# Mutating an antibody against a DUF2623 protein

The surface this antibody covered was mostly helical, with some loop at its edges. It offered a cluster of arginines, a hydrophobic patch around a tryptophan, and several acidic side chains. The target was a DUF2623 family protein from Enterobacteriaceae, possibly just one domain of it.

Target sequence: MKNEFARGVMDGMKSQHPQEIAAFTDYRADYKRGFILGYCHQLERRYGEMALAAWKAGILTRRYGLDQALMREFFTDFRSERLVRSFNRGYQEAAALPAPGAAA

Starting antibody Fv: VH: QVQLQESGPGLVKPSETLSLTCAVSGYSISGGYYWGWIRQPPGKGLEWIGSIYHTGTAYYNPSLKSRVTISVDTSKNQFSLKLSSVTAADTAVYYCAGRYDDDYYFDNWGQGTLVTVSS VL: QSVLTQPPSVSAAPGQKVTISCSGSSSRLHYVFVSWYQQLPGTAPKLLIYDDDKRPSGIPDRFSGSKSGTSATLGITGLQTGDEADYYCGTRKGNNKFVFGGGTKLEIK

The predicted pose of the binder on its target:
Amino acid sequence: MKNEFARGVMDGMKSQHPQEIAAFTDYRADYKRGFILGYCHQLERRYGEMALAAWKAGILTRRYGLDQALMREFFTDFRSERLVRSFNRGYQEAAALPAPGAAA
Amino acid sequence: QVQLQESGPGLVKPSETLSLTCAVSGYSISGGYYWGWIRQPPGKGLEWIGSIYHTGTAYYNPSLKSRVTISVDTSKNQFSLKLSSVTAADTAVYYCAGRYDDDYYFDNWGQGTLVTVSS
Amino acid sequence: QSVLTQPPSVSAAPGQKVTISCSGSSSRLHYVFVSWYQQLPGTAPKLLIYDDDKRPSGIPDRFSGSKSGTSATLGITGLQTGDEADYYCGTRKGNNKFVFGGGTKLEIK
Repeated sequence: MKNEFARGVMDGMKSQHPQEIAAFTDYRADYKRGFILGYCHQLERRYGEMALAAWKAGILTRRYGLDQALMREFFTDFRSERLVRSFNRGYQEAAALPAPGAAA
Repeated sequence: QVQLQESGPGLVKPSETLSLTCAVSGYSISGGYYWGWIRQPPGKGLEWIGSIYHTGTAYYNPSLKSRVTISVDTSKNQFSLKLSSVTAADTAVYYCAGRYDDDYYFDNWGQGTLVTVSS
Repeated sequence: QSVLTQPPSVSAAPGQKVTISCSGSSSRLHYVFVSWYQQLPGTAPKLLIYDDDKRPSGIPDRFSGSKSGTSATLGITGLQTGDEADYYCGTRKGNNKFVFGGGTKLEIK
């Protein structure tokens, strides 16, 4: 499959829980970025809080070893810095990620 | 410059309905704000009661939801609060305030009006 | 439920610095934005800080805000007797609801 990004997005939109980093070690960076964005789209639909989705994206970006600046661009909104700030917070705080399934 | 002014009776009898109106001036009520009611019992903290968007969609504090109705009259550039079945615990200063769009704060507040619930 | 906890009171002498904390009972503070309000005696609340650390026009820079993890902090330096007031934190929740902290009385001694 040549479009790993699109495949990642589709898998992320179906995922109830993010995968552990070990499960993603052999996957391309494009797939991992797609997965994060698809998962965040699902979160936004489920909870209606885009800031939550951006924060989770930051956490997963760091945990998956992806470039922060590249992923951050997906959360740029010229009207507000809020999503970028939430993304950056998640990236900085990734070591404090709760066990799988914890919401808070 | 958004300006907000509360009005309504300052005294309400127990079991009756508290009714307040907030007049919005210097800005259209349809201009993108969520219009809120916040109250403060004497010597106590701020309690968000609810907010309304100009379309009529309202959001309420779960602790008060069964007794609260917020409404908007776009033709008068006003929104209102009704709190039913009041008791002495509902004695408070009532503020109206505006929160723009996706903002996380109320940027404009009325002066507040004291409503006393007493026989 | 989404309770924002503030100390009931803090005090300091004129010219000193004070901080007022605002903490949540959940991880929600990680991704939302906190506002701070000053309520001088007998007056309506006034927006003091928004988006964790930004000041509206007209608010002097001796008022500052920050947020780390699950706690937001209001800092006030160069304390003046006119700063004696109640201070509230607040934030929007999903579905356009709102919550305030319990408030902190600042005494200048």

Every structure and binding outcome here came from computation, with nothing measured. Heavy- and light-chain residues carry the prefixes H: and L:, target residues carry none, and numbering runs sequentially along each chain. Each design was compared with the baseline, the best design up to that point.

## 1. L:His30 to Gly

We began in CDR-L1, with L:His30 to Gly. The histidine lay against Trp55 and Glu93 and hydrogen-bonded to the glutamate. The prediction gave reason to expect much weaker binding, and the starting design remained the baseline. No reliable bound structure emerged, probably because glycine had no side chain to offer either partner.

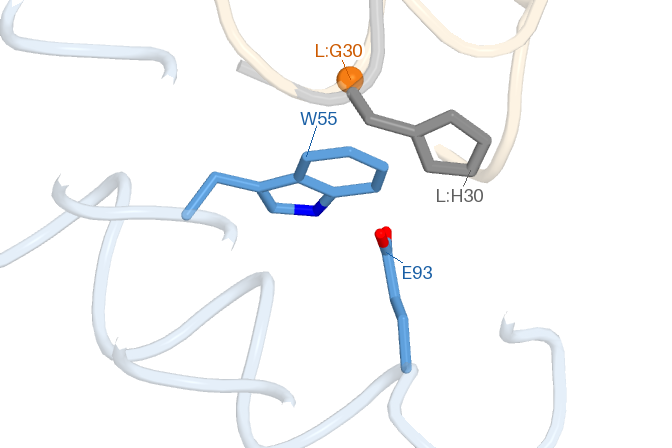
L:His30 to Gly overlaid on the earlier pose near Trp55 and Glu93, with the old side chain gray, the new residue orange and the target blue. In every panel, a dashed line is a polar contact in that particular model; the text counts only contacts that most of the models share.

## 2. L:Phe33 to Ile

Consider L:Phe33 to Ile, where the original ring rested against Arg82, Arg85 and Arg89. Predicted binding fell sharply, and the mutation was dropped. The model could not place this design with confidence. Aromatic rings pack well against arginines, and a branched aliphatic side chain may have been a poor substitute.

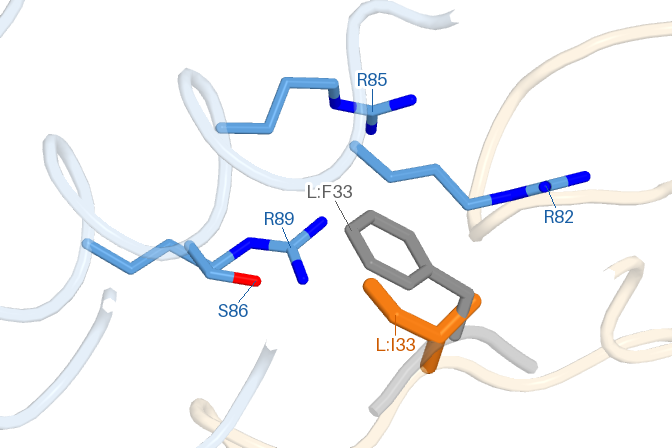
L:Phe33 to Ile overlaid on the earlier pose near Arg82, Arg85, Ser86 and Arg89.

## 3. L:Phe33 to Tyr and L:Gly94 to Ala

This design paired L:Phe33 to Tyr, among those same arginines, with L:Gly94 to Ala in CDR-L3, where the backbone hydrogen-bonded to Glu49. Put simply, it was predicted to stick far less tightly, and we kept neither mutation. Both added bulk at the interface, but without a dependable pose or separate tests, the loss could not be assigned.

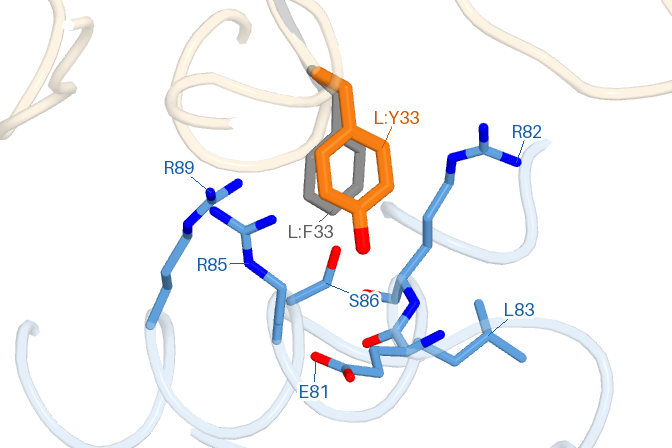
L:Phe33 to Tyr overlaid on the earlier pose near Arg82, Arg85, Ser86 and Arg89.

## 4. H:Asp102 to Asn and H:Tyr104 to Lys

In CDR-H3 came H:Asp102 to Asn and H:Tyr104 to Lys. The aspartate only grazed Arg82, while the tyrosine packed against it. The computation flagged a large affinity loss, so the baseline stood. The binding geometry was left uncertain, though removing a negative charge and adding a positive one plausibly suited that arginine badly.

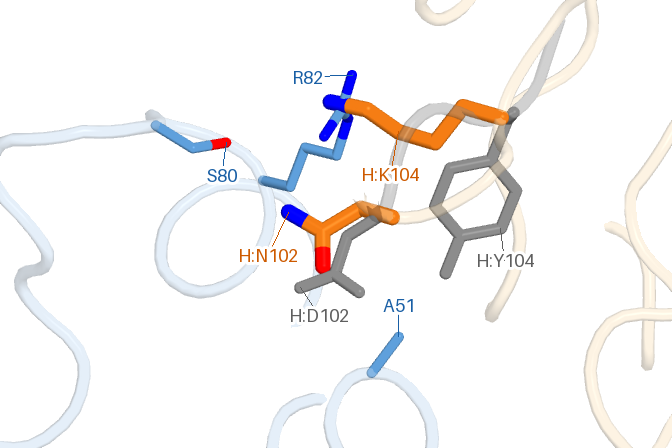
H:Tyr104 to Lys and H:Asp102 to Asn overlaid on the earlier pose near Ala51, Ser80 and Arg82.

## 5. L:His30 to Arg

L:His30 to Arg returned to the histidine that contacted Trp55 and Glu93. This mutation was expected to raise affinity, and the design became the baseline. The arginine still packed against Trp55 and now formed a salt bridge with Glu93. A long, positive side chain seemed to serve both the ring and the acid, which glycine could not have done.

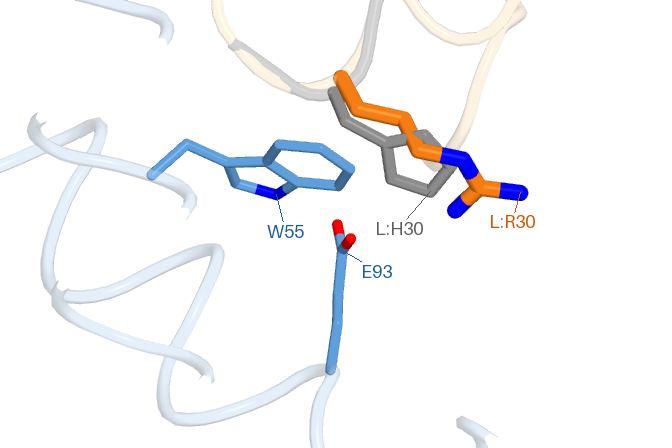
L:His30 to Arg beside Trp55 and Glu93.

## 6. H:Asp102 to Asn

Next was H:Asp102 to Asn on its own. In the new baseline, this aspartate formed a salt bridge with Arg82. There was reason to expect far weaker binding, and the aspartate stayed. The model found no convincing complex. Because asparagine is nearly the same shape, the missing charge was the likely cause.

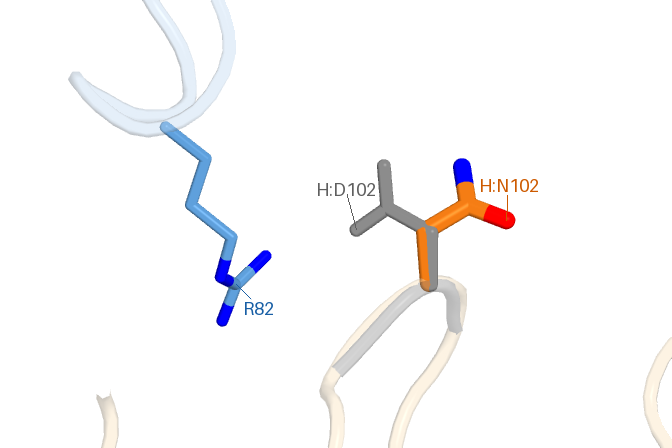
H:Asp102 to Asn overlaid on the earlier pose near Arg82.

## 7. L:Tyr31 to Trp and L:Val32 to Ala

Now consider L:Tyr31 to Trp with L:Val32 to Ala. The tyrosine covered Ala51, Leu52 and Trp55, and its backbone hydrogen-bonded to Ser86; the valine's backbone bonded to Arg89. The pair improved predicted binding, and both entered the baseline.

The tryptophan kept the tyrosine's contacts and also reached Glu49, while the alanine preserved the bond to Arg89. The larger ring may have covered the hydrophobic patch more fully, although either mutation could have contributed.

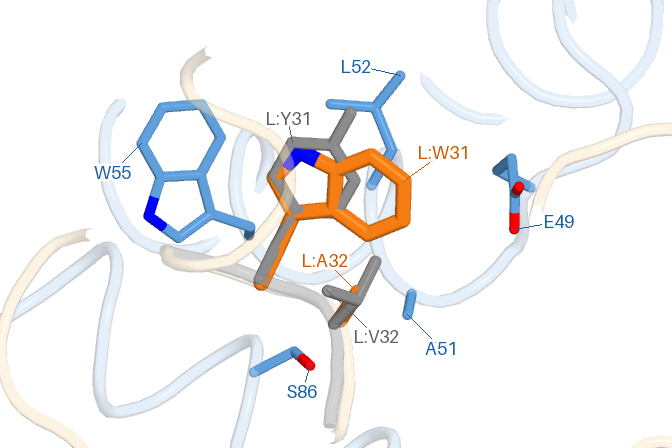
L:Tyr31 to Trp and L:Val32 to Ala near Glu49, Ala51, Leu52, Trp55 and Ser86.

## 8. L:Gly94 to Asp

L:Gly94 to Asp altered the residue whose backbone bonded to Glu49. In plain terms, the modelled antibody held on less tightly, so the glycine was retained. The hydrogen bond disappeared, and the new carboxylate sat close to that of Glu49, where the two probably repelled each other.

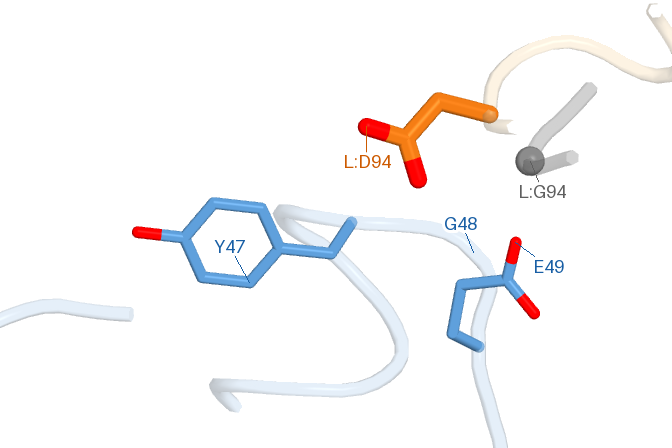
L:Gly94 to Asp near Tyr47, Gly48 and Glu49.

## 9. H:Gly32 to Lys and L:Asn96 to Gly

This design combined H:Gly32 to Lys in CDR-H1 with L:Asn96 to Gly in CDR-L3. Neither original residue touched the target consistently. The prediction signalled an affinity gain, and both mutations were carried into the baseline. The new residues made no lasting contact either, so the contacts did not explain the improvement.

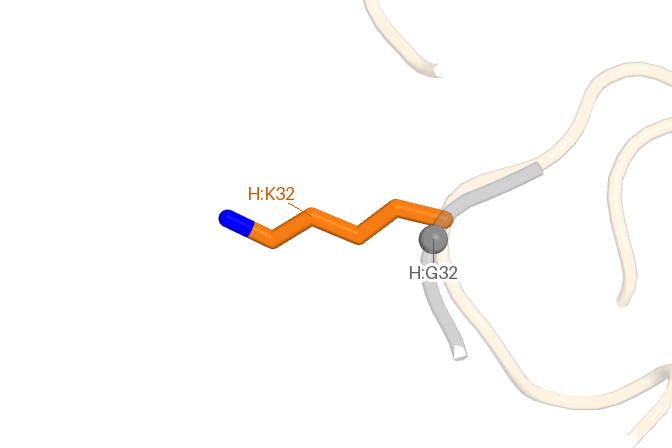
H:Gly32 to Lys, with no target residue close enough to draw.

## 10. L:Arg28 to Asn and L:Asp52 to Pro

L:Arg28 to Asn and L:Asp52 to Pro each replaced a salt-bridge partner, of Glu49 and Arg89 respectively. Together they were expected to lower affinity greatly, and both were discarded. No trustworthy pose was obtained. The lost charges might have been responsible, or proline might have distorted CDR-L2.

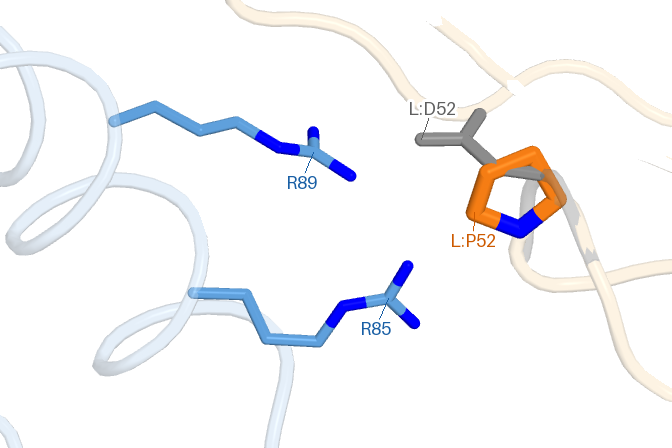
L:Asp52 to Pro overlaid on the earlier pose near Arg85 and Arg89.

## 11. L:Phe33 to Tyr and L:Gly94 to Pro

Here L:Phe33 to Tyr, in the arginine cluster, accompanied L:Gly94 to Pro, at the backbone bond to Glu49. The model gave grounds to expect weaker binding, and the baseline was unchanged.

The tyrosine kept the arginine packing and added hydrogen bonds to Ser86 and the backbones of Arg82 and Ser86. Proline packed against Glu49 without the glycine's bond, and H:Tyr104 gained a hydrogen bond to that glutamate. However, L:Arg28 lost its salt bridge and L:Ala32 its bond to Arg89, losses that may have outweighed the gains.

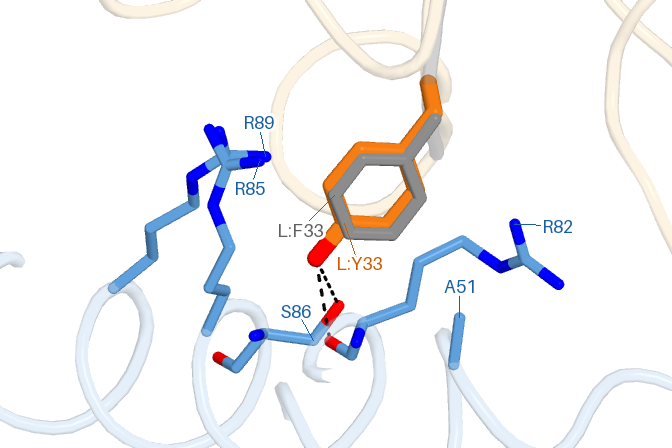
L:Phe33 to Tyr near Arg82, Arg85, Ser86 and Arg89.

## 12. H:Tyr100 to Gln and L:Asp51 to Tyr

Take H:Tyr100 to Gln with L:Asp51 to Tyr. The tyrosine had no stable target contact, whereas the aspartate packed against Arg82, formed a salt bridge with it and made a backbone hydrogen bond to Arg85. Computed binding was much worse, and the pair was set aside. The pose was unreliable. Losing the aspartate was the more obvious suspect, but the heavy-chain mutation could have mattered too.

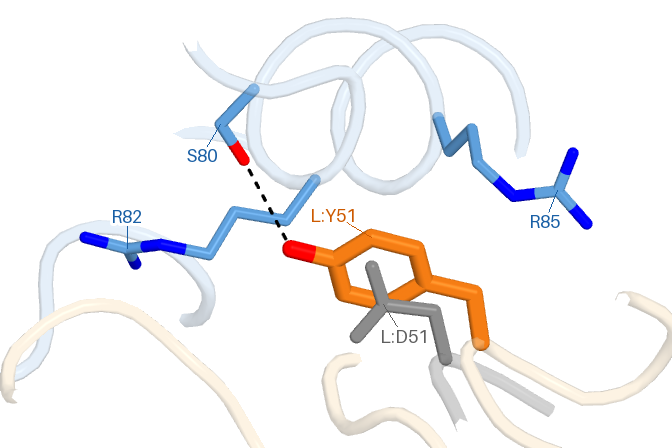
L:Asp51 to Tyr overlaid on the earlier pose near Ser80, Arg82 and Arg85.

## 13. L:Phe33 to Tyr

L:Phe33 to Tyr was then tried alone, adding only a hydroxyl to the ring among the arginines. Simply put, the predicted grip loosened, and phenylalanine stayed. The tyrosine packed as before and made the same hydrogen bonds as in design 11, but L:Ala32 again lost its bond to Arg89. Accommodating the hydroxyl may have shifted the loop, a reminder that new hydrogen bonds can carry a cost next door.

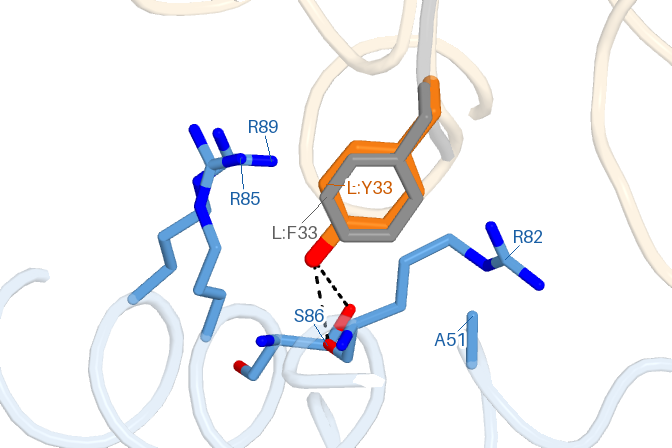
L:Phe33 to Tyr alone, near Arg82, Arg85, Ser86 and Arg89.

## 14. L:Arg28 to Phe and L:Trp31 to Tyr

L:Arg28 to Phe replaced the salt-bridge partner of Glu49, while L:Trp31 to Tyr restored the original ring on the hydrophobic patch. The model flagged a loss of affinity, and we kept the baseline.

The phenylalanine made no persistent contact, while the tyrosine touched the same residues as the tryptophan had. L:Asn95 gained a hydrogen bond to the Gly48 backbone, and L:Ala32 lost its bond to Arg89. The missing salt bridge was a plausible cause, though the smaller ring could have shared the blame.

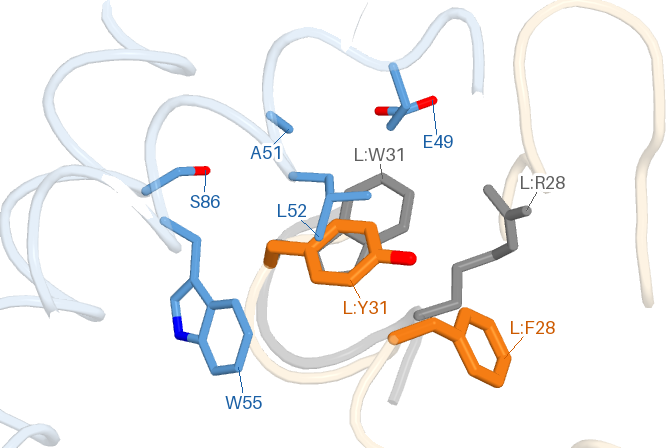
L:Trp31 to Tyr and L:Arg28 to Phe near Glu49, Ala51, Leu52, Trp55 and Ser86.

## 15. L:Phe98 to Ile

L:Phe98 to Ile changed a CDR-L3 residue that had no regular contact with the target. It was expected to leave affinity about the same and was not adopted. The isoleucine also stayed out of the interface, which probably explained the tolerance.

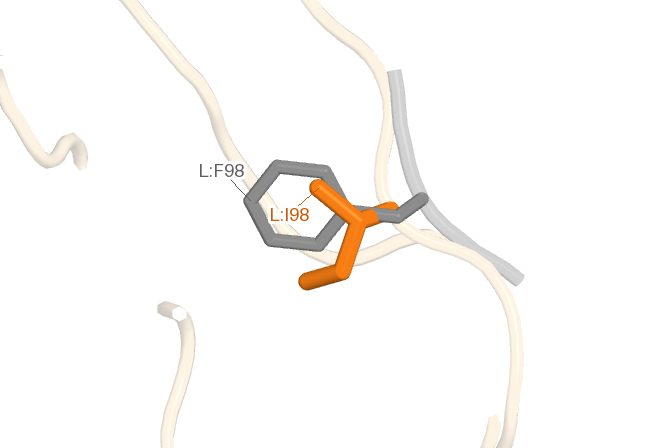
L:Phe98 to Ile, with no target residue within drawing range.

## 16. L:Phe33 to Gln and L:Asp52 to Glu

L:Phe33 to Gln replaced the ring among the arginines, and L:Asp52 to Glu lengthened the acid paired with Arg89. There was reason to predict much weaker binding, and neither was kept.

The glutamine packed only against Arg82 and hydrogen-bonded to Arg85. The glutamate packed against Arg85 and bridged to both Arg85 and Arg89, while L:Lys54 gained a salt bridge with Glu81. Meanwhile, L:Ala32 lost its bond to Arg89, and L:Asp51 its packing against Arg82. The extra salt bridges apparently could not compensate for the lost ring and disturbed neighbours, although the mutations were not separated.

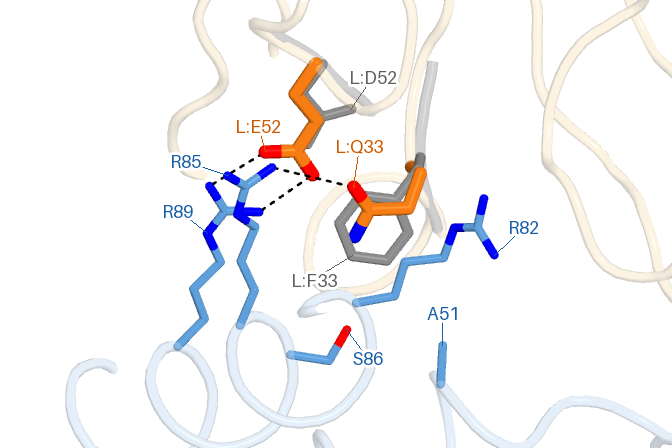
L:Phe33 to Gln and L:Asp52 to Glu near Arg82, Arg85, Ser86 and Arg89.

## What the predictions favored

The best design overall was design 9, carrying L:His30 to Arg, L:Tyr31 to Trp, L:Val32 to Ala, L:Asn96 to Gly and H:Gly32 to Lys. Its interface was modelled with confidence, and it was predicted to bind far better than the starting antibody.

Final sequence: VH: QVQLQESGPGLVKPSETLSLTCAVSGYSISGKYYWGWIRQPPGKGLEWIGSIYHTGTAYYNPSLKSRVTISVDTSKNQFSLKLSSVTAADTAVYYCAGRYDDDYYFDNWGQGTLVTVSS VL: QSVLTQPPSVSAAPGQKVTISCSGSSSRLRWAFVSWYQQLPGTAPKLLIYDDDKRPSGIPDRFSGSKSGTSATLGITGLQTGDEADYYCGTRKGNGKFVFGGGTKLEIK

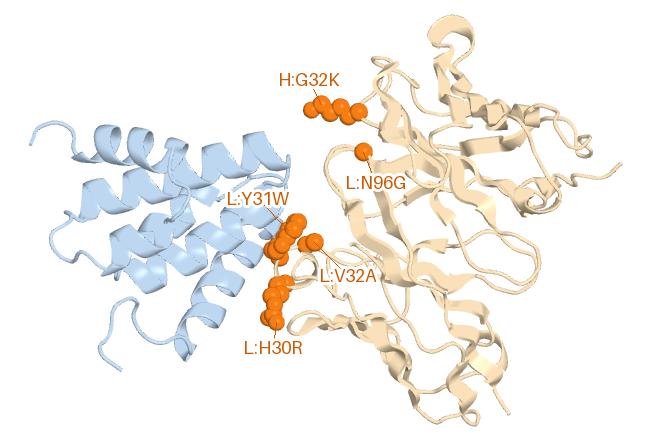
The whole final complex, with the target pale blue, the antibody pale orange and the side chains that differ from the start as orange spheres.

The predictions favored acids around the target's arginines. H:Asp101 paired with Arg79; H:Asp102, H:Asp103 and L:Asp51 with Arg82; L:Asp53 with Arg85; and L:Asp52 with Arg89. Of these, only H:Asp102 was tested alone. Aromatic packing completed this region, through H:Tyr104 and especially L:Phe33, where every replacement tried gave a poorer design.

Elsewhere, the predictions favored arginines at L:30 and L:28, facing Glu93 and Glu49, and a large aromatic at L:31 over Ala51, Leu52 and Trp55, with tryptophan supported only alongside L:Ala32. They also favored keeping the backbone bonds of L:Gly94 and L:Ala32. The things to avoid were stripping the side chain from L:30, neutralizing acids near Arg82, placing an acid beside Glu49, and trading the plain ring at L:33 for extra polar contacts.